The target was argininosuccinate lyase from Caenimonas koreensis.

Target sequence: MLLAALLPIANTAVAGDADFVLSNRTGYDIESVFVVPTKQKNWGKDHLGDGILANGKSRKISFDKQSTNCVYDIAIHWVGYDSSHDRSWERIDLCAIHKISLYYNEKTDVTTMKAE

Starting minibinder sequence: MKALLKRIIPLINYGGNPMGKLKFEVTDNSGRKFPAPVYVAIDEKGEAEALIDVPKDITLSEAVQNRLKAIAENAYKLKVETGISLEGEEFELS

Co-folded model of the target and the binder:
């Protein structure tokens, strides 16, 4: 009698696996990127710190390895524009999405988040 | 140790709560300068909360951190409530 107790893959692959790469393909420079668990009280701190994410550049955004959260709200603030131009997206599953590109269509004034 | 408030950047609200990024430049007693962004949120009761983000190689004492948070909270509340900006002002941290 052999128990094929395959240890469940207890690596709950979602734990600490919300890391992703953000690519700025909008034509505009990004001053601030906020990524916080959905329903948090505020945007917390900027993942860019005192820097920017220039047009055409990418940045890896990493989270606490012990975090089990997968669902985040994301906001961006543009260099040289007031907050009326800020864009946000809610309830993004960052355990399923590890590469995000931002695009901007000047004819429609729409910023698009594309999961890749 | 002194902090120059260079910019107050209002941000999109979260859950109706005003948010701001206050960009300070800190000069220590040796003349070294470093950035110290402070993120301020104002809750529905009007109470401010601040989070300091300094470079990884910088350690601020608890007293300096508390002083900088208080300055940032006051400056952001003043901006939100009255429109008065303290950009360009310098503050003693220690």
């Amino acid at each position: 009698m052999l128990l094929a107790a395959l240890l469940p893959i207890a690596n709950t692959a979602v734990a600490g696996d919300a890391d992703f790469v953000l690519s700025n393909r909008t034509g505009y420079d990004i001053e601030s990127v906020f990524v916080v668990p959905t329903k948090q009280k505020n945007w917390g701190k900027d993942h860019l710190g005192d820097g920017i994410l220039a047009n055409g550049k990418s940045r890896k955004i990493s989270f606490d390895k012990q975090s089990t959260n997968c669902v985040y709200d994301i906001a961006i603030h543009w260099v040289g524009y007031d907050s009326s131009h800020d864009r946000s997206w809610e309830r993004i599953d960052l355990c399923a999405i590890h590469k995000i590109s931002l695009y901007y269509n000047e004819k429609t004034d729409v910023t698009t988040m594309k999961a890749e | 140790m002194k902090a120059l408030l260079k910019r107050i950047i209002p941000l999109i609200n979260y859950g109706g709560n005003p948010m701001g990024k206050l960009k300070f430049e800190v000069t220590d007693n040796s003349g070294r300068k470093f950035p110290a962004p402070v993120y301020v949120a104002i809750d529905e009761k009007g109470e401010a909360e601040a989070l300091i983000d300094v470079p990884k190689d910088i350690t601020l004492s608890e007293a300096v951190q508390n002083r900088l948070k208080a300055i940032a909270e006051n400056a952001y509340k003043l901006k939100v409530e009255t429109g008065i900006s303290l950009e360009g002002e310098e503050f003693e941290l220690s």

All structures and outcomes described here were computed, and none was measured.

Trial 1 introduced p.Leu11Ser and p.Tyr39Trp into the starting binder, and predicted binding was far weaker. Leu11 had rested against target Phe34 and His77, while Tyr39, on the third strand, had covered target Phe34, Gly44, Lys45 and Asp46. The variant could not be placed reliably. Shrinking one neighbour of Phe34 and enlarging another may have spoiled the fit around that ring, but their effects could not be separated.

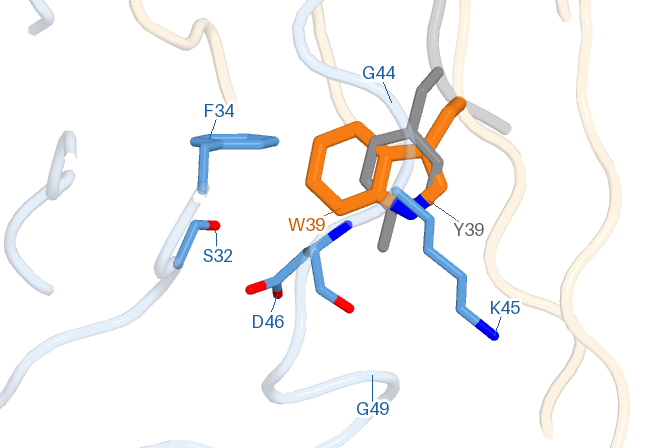
Binder p.Tyr39Trp near target Phe34, Gly44, Lys45 and Asp46, with the old side chain gray, the new one orange and target residues blue. Only one of the repeated predictions is pictured each time, with dashes for its possible hydrogen bonds; the discussion ignores those that don't recur across predictions.

Trial 2 paired p.Lys21Arg with p.Pro35Asp and ranked far worse than the start. Lys21, on the binder's second strand, had formed salt bridges with target Glu31 and Asp46 and hydrogen bonds with Ser32 and the Gly49 backbone. Binder Pro35 had lain against target Asp50. No dependable complex emerged, so I could only infer that arginine fitted the lysine's polar site poorly, or that the new aspartate repelled Asp50.

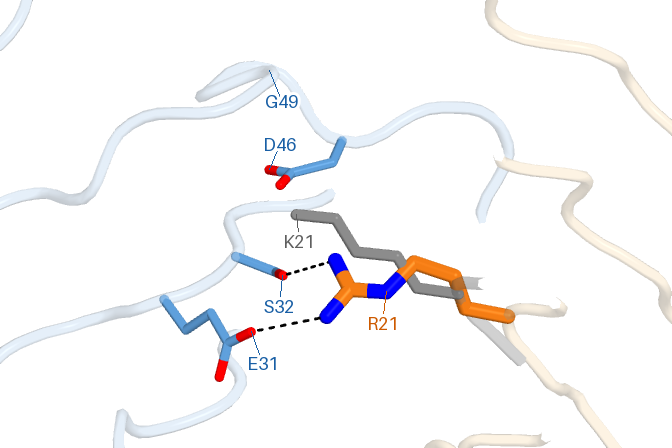
Binder p.Lys21Arg among target Glu31, Ser32, Asp46 and Gly49.

With p.Asn13Tyr and p.Lys23Tyr in trial 3, the modelled interface deteriorated sharply. Binder Asn13, in a loop, had only grazed target Trp43, whereas Lys23 on the second strand had paired with target Glu31 and Asp50. Removing a positive charge from those carboxylates seemed a likely cost, although the variant's position was too uncertain to show it. The starting design remained the best design so far.

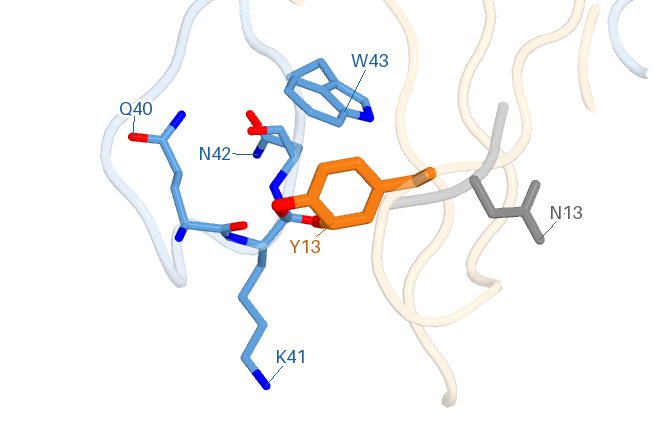
Binder p.Asn13Tyr beside target Gln40, Lys41, Asn42 and Trp43.

Trial 4 made the single mutation p.Pro37Leu, and the modelled interaction got much stronger. On the binder's third strand, proline had contacted target Asp50, and leucine reached Gly49 as well. Binder Lys21 also settled against target Asp46, although binder Pro35 left Asp50 and binder Asp53 lost its salt bridge to target Lys45. The longer side chain probably covered the open surface at the glycine better, and replacing proline may have eased the strand's geometry. Leu37 was carried forward.

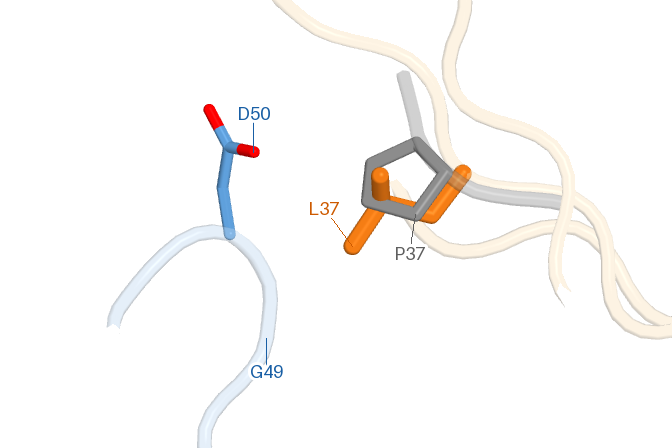
Binder p.Pro37Leu with target Gly49 and Asp50.

Trial 5 added p.Leu11Thr and p.Asp53Gln to that design, a combination predicted to be strongly deleterious. Binder Leu11 had contacted target Phe34 and His77, and Asp53, on the fourth strand, had leaned on target Lys45. The new contacts could not be established. As in trial 1, a smaller, polar residue at position 11 accompanied a large loss, suggesting that those rings favored a hydrophobic partner, though neither trial isolated that change.

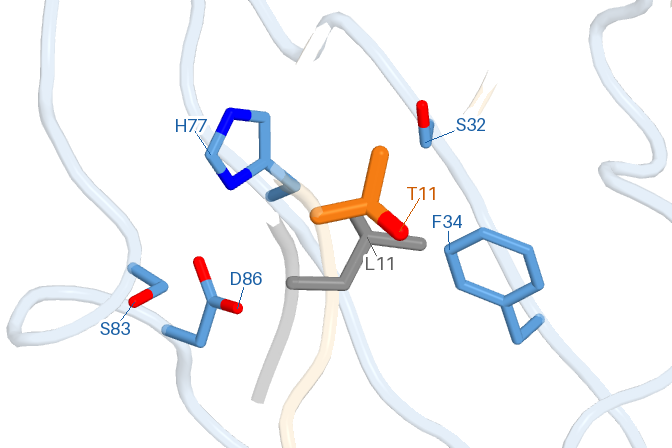
Binder p.Leu11Thr near target Ser32, Phe34, His77, Ser83 and Asp86.

In trial 6, p.Asn13Tyr alone ranked worse than the best design so far. Tyrosine, like asparagine, made only glancing contact with target Trp43, so the larger ring gained no useful packing. Elsewhere, binder Leu51 lost contact with target Lys45, a shift the local contacts did not explain. The loss was milder than in trial 3, hinting that replacing binder Lys23 had added to the damage there, although the parent designs differed.

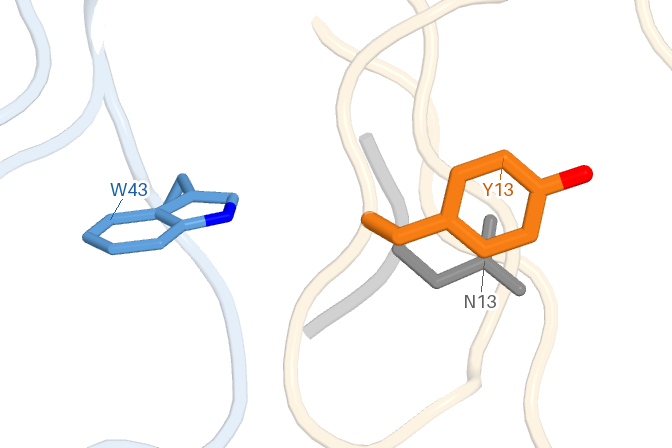
Binder p.Asn13Tyr next to target Trp43.

Trial 7 combined p.Asn17Trp and p.Lys21His, and predicted binding became much weaker. Binder Asn17, in a loop, had scarcely reached target Lys41, while binder Lys21 had engaged target Glu31, Ser32, Asp46 and Gly49. Histidine is shorter than lysine and mostly uncharged at neutral pH, so it probably could not maintain that network. Without a trustworthy arrangement of the complex, the bulky tryptophan also remained a possible cause.

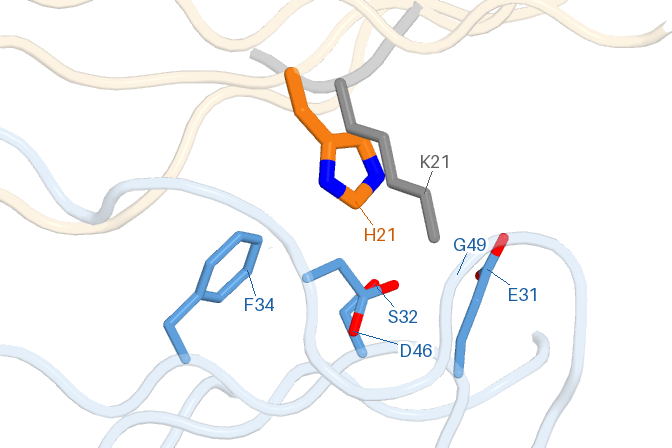
Binder p.Lys21His with target Glu31, Ser32, Phe34, Asp46 and Gly49.

The mutations in trial 8 were p.Ile12Met and p.Asn13Lys, and the modelled interface improved. In the binder's loop, Met12 kept the isoleucine's packing and backbone hydrogen bonds with target Trp43 and Asp86, and extended to Ser88. Binder Lys13 gained a backbone hydrogen bond to Trp43. The flexible, unbranched methionine may have let the loop seat more closely, but the gain belonged to the pair, and both mutations were kept.

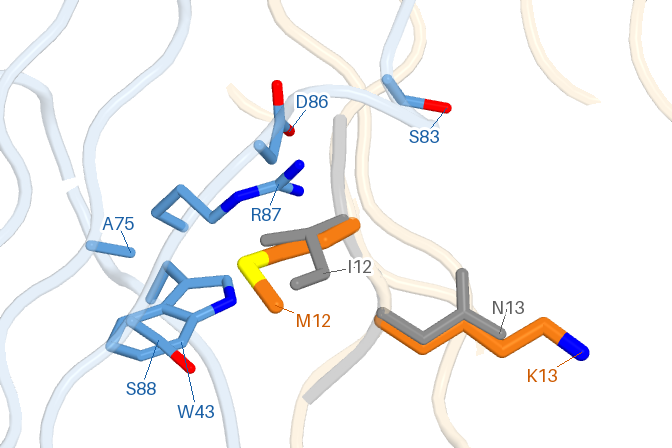
Binder p.Ile12Met and p.Asn13Lys near target Trp43, Asp86, Arg87 and Ser88.

Trial 9 tested p.Ile9Ala, and the modelled interaction got weaker. Ile9, on the binder's first strand, had lain across target Glu31 and His77, whereas alanine made no persistent contact. Binder Lys21 and Lys23 also lost their salt bridges to Glu31. This suggested that the isoleucine's bulk did more than cover surface, perhaps holding the glutamate where the lysines could reach it.

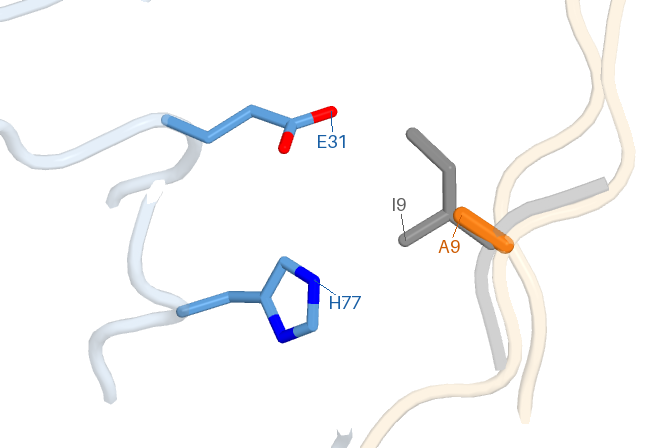
Binder p.Ile9Ala beside target Glu31 and His77.

Trial 10, with p.Pro10Glu and p.Leu37Ala, ranked far worse. Binder Pro10 had only brushed target His77 and Ser83, while binder Leu37 had covered target Gly49 and Asp50. The prediction did not settle on a convincing placement. Alanine presumably gave up the packing gained in trial 4, though putting a negative charge on the first strand, near a largely acidic surface, could also have contributed.

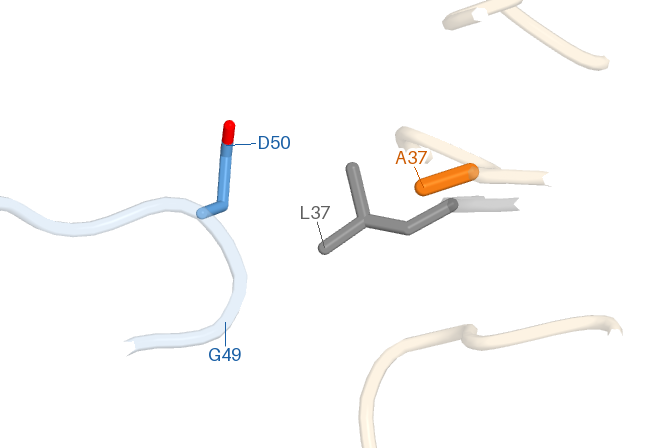
Binder p.Leu37Ala, laid onto the earlier design's pose, with target Gly49 and Asp50.

Trial 11 took p.Lys21Arg on its own, and it was predicted to be strongly deleterious. Arginine retained the salt bridges to target Glu31 and Asp46 and the hydrogen bond to Ser32, but lost the bond to the Gly49 backbone and lay against Glu31 instead of Asp46. Binder Ile9 also lost contact with Glu31, and binder Lys13 lost its backbone bond to target Trp43. Charge alone was evidently insufficient, and the broad guanidinium group seemed to disturb a site suited to lysine's compact tip.

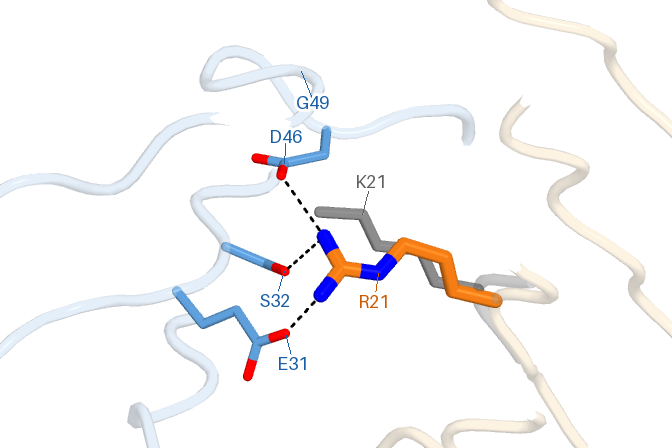
Binder p.Lys21Arg surrounded by target Glu31, Ser32, Asp46 and Gly49.

After p.Met12Glu and p.Tyr14Glu in trial 12, the modelled interface deteriorated severely. Binder Met12 had contacted target Trp43, Asp86 and Ser88. Binder Tyr14 had nestled among target Val36, Gln40, Lys41, Asn42 and Trp43, hydrogen bonding to Asp73 and the Lys39 backbone. No reliable binding geometry was found for the variant. Carboxylates near Asp86 and Asp73 would be expected to meet repulsion, besides sacrificing much of the loop's nonpolar surface.

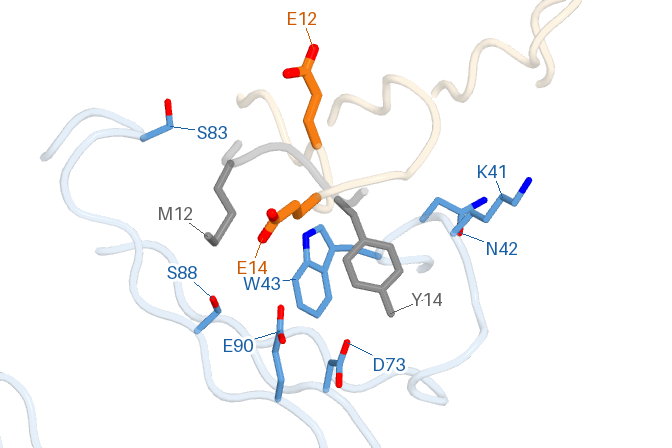
Binder p.Tyr14Glu and p.Met12Glu near target Lys41, Asn42, Trp43, Asp73 and Ser88.

Trial 13 brought together p.Lys21Ile and p.Tyr39Leu, giving far weaker predicted binding. Binder Ile21 touched target Phe34 but made none of the lysine's polar contacts. Binder Leu39 met target Asn42 and Gly44, giving up the tyrosine's contacts with Phe34, Lys45 and Asp46, including a hydrogen bond to the Asp46 backbone. The disturbance spread, as binder Met12 and Lys13 lost their backbone bonds to target Trp43, and binder Ala41 left target Asn42. The new nonpolar contacts apparently could not compensate.

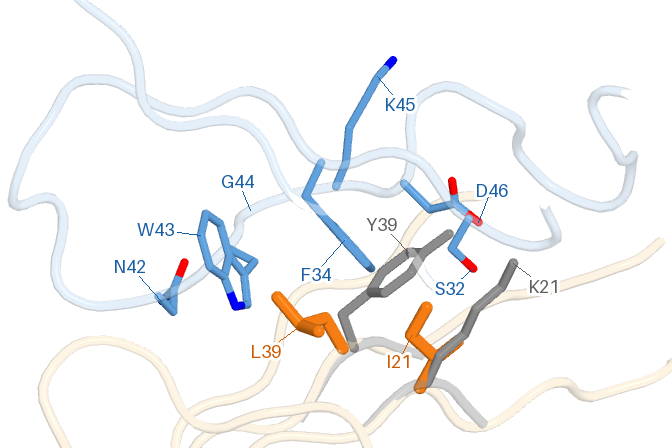
Binder p.Tyr39Leu and p.Lys21Ile with target Phe34, Asn42, Gly44, Lys45 and Asp46.

Trial 14 introduced p.Tyr14Arg and p.Pro18Thr, giving stronger predicted binding. Binder Arg14 stayed against target Lys41, Asn42 and Trp43, formed a salt bridge with Asp73 where tyrosine had made a hydrogen bond, and bonded to the backbone of target Pro37, Thr38 and Gln40 in place of Lys39. Binder Asn17 gained a hydrogen bond to target Asn42, while binder Lys13 lost its bond to Trp43 and binder Lys21 its bridge to target Glu31. Arginine seemed well matched to a site offering backbone carbonyls and a carboxylate. Binder position 18 had no lasting target contact before or after, but an indirect contribution could not be excluded. Both mutations entered the best design so far.

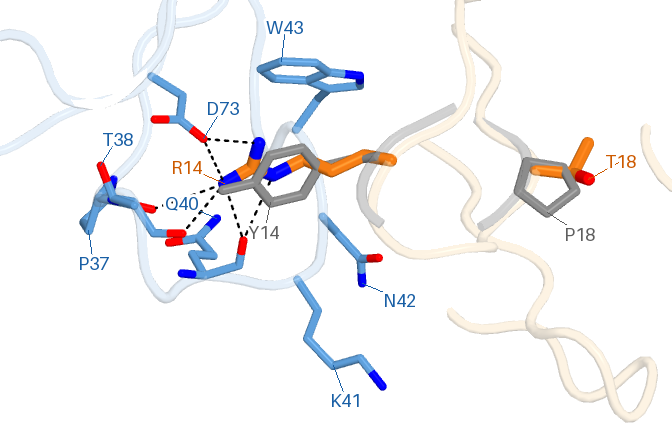
Binder p.Tyr14Arg and p.Pro18Thr with target Pro37, Thr38, Gln40, Trp43 and Asp73.

In trial 15, p.Ile52Phe was predicted to be neutral. Ile52, on the binder's fourth strand, had made only marginal contact with target Lys45. Phe52 formed a backbone hydrogen bond to that lysine, while binder Asp53 lost its contact with it. The changes may have offset each other, and the aromatic ring itself found no packing partner on the target. The mutation was not retained.

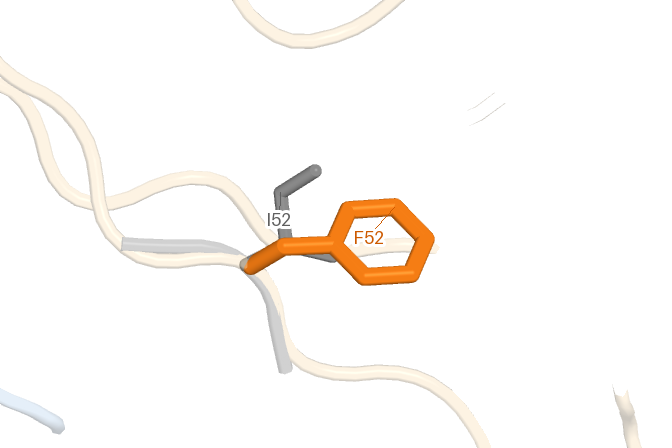
Binder p.Ile52Phe, with no target residue close enough to be drawn.

Trial 16 applied p.Ala41Ser and p.Val80Ile, leaving the modelled interaction essentially unchanged. Ala41, on the binder's third strand, had sat against target Asn42, which serine hardly touched. Binder Asn17 switched its hydrogen bond from Asn42 to the backbone of target Lys41, and position 80, in the binder's helix, made no sustained target contact with either side chain. This part of the interface seemed to tolerate small rearrangements. Neither mutation was kept.

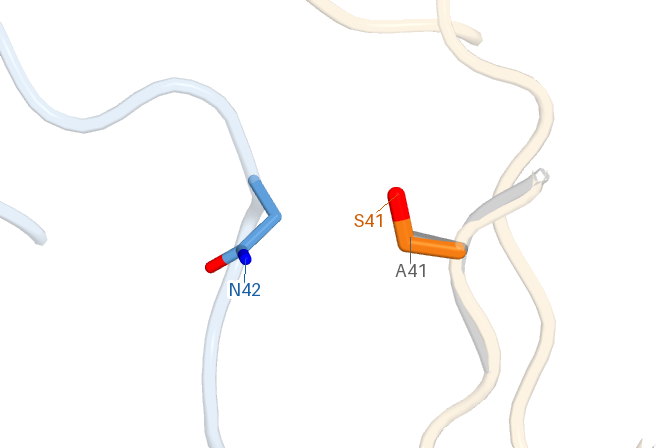
Binder p.Ala41Ser beside target Asn42.

Trial 17 combined p.Met12Ile with p.Lys21Ile and ranked far worse than the best design so far. Binder Ile12 preserved the contacts with target Trp43 and Asp86 but no longer reached Ser88. Binder Ile21 again lay against target Phe34, abandoning Ser32, Asp46 and Gly49. Because isoleucine had been workable at position 12 earlier, losing the lysine's polar network seemed the larger cost, although this trial did not separate the mutations.

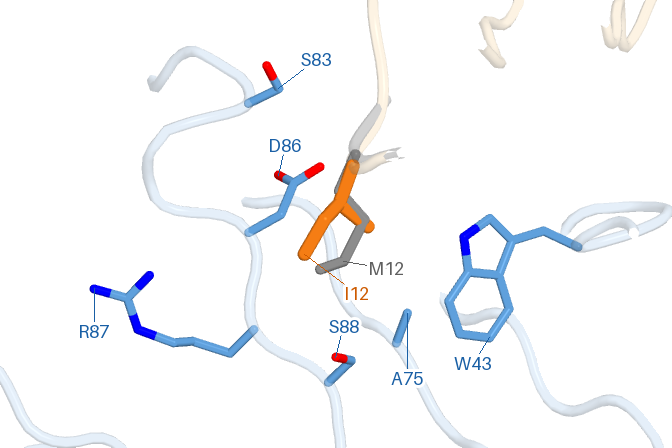
Binder p.Met12Ile near target Trp43, Asp86, Arg87 and Ser88.

The best design overall came from trial 14. It carried p.Ile12Met, p.Asn13Lys, p.Tyr14Arg, p.Pro18Thr and p.Pro37Leu, ranked far better than the start, and had a confidently predicted interface.

Final binder sequence: MKALLKRIIPLMKRGGNTMGKLKFEVTDNSGRKFPALVYVAIDEKGEAEALIDVPKDITLSEAVQNRLKAIAENAYKLKVETGISLEGEEFELS

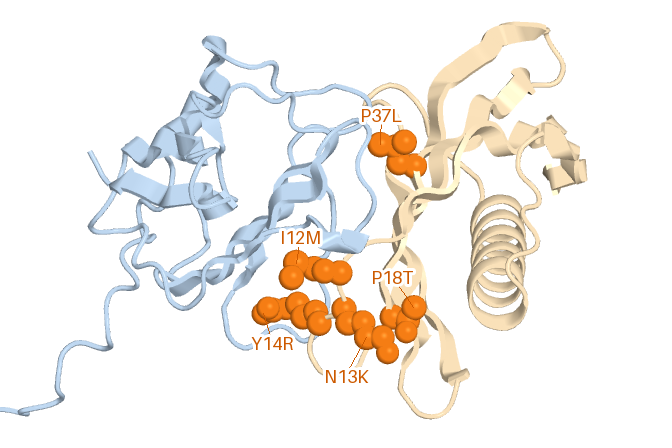
The whole final complex, with the target pale blue, the binder pale orange and the side chains that differ from the start as orange spheres.

Taken together, the predictions favored a binder that met this target's acidic residues with well-fitted positive charges and covered its aromatic rings with substantial nonpolar side chains. The clearest preference was for lysine at binder position 21, reaching target Ser32, Asp46 and Gly49. Every variant that replaced it ranked far worse, even with arginine as the only change. Binder Arg14 supplied the charge opposite target Asp73, while Lys23 paired with target Glu31 and Asp50, joined at Glu31 by binder Arg7.

For packing, the models favored a bulky aliphatic residue at binder position 9 against target Glu31 and His77, and leucine at position 37 over target Gly49 and Asp50. On the less direct evidence of paired mutations, they also favored keeping binder Leu11 and Tyr39 around target Phe34, and placing methionine at position 12, with its backbone bonded to target Trp43 and Asp86. Binder positions 41, 52 and 80 tolerated the changes tried without benefit. The predictions argued against shrinking the binder's hydrophobic contacts, putting tyrosine at position 13, trading Lys21 or Lys23 for neutral residues, and bringing acidic side chains close to the target's aspartates.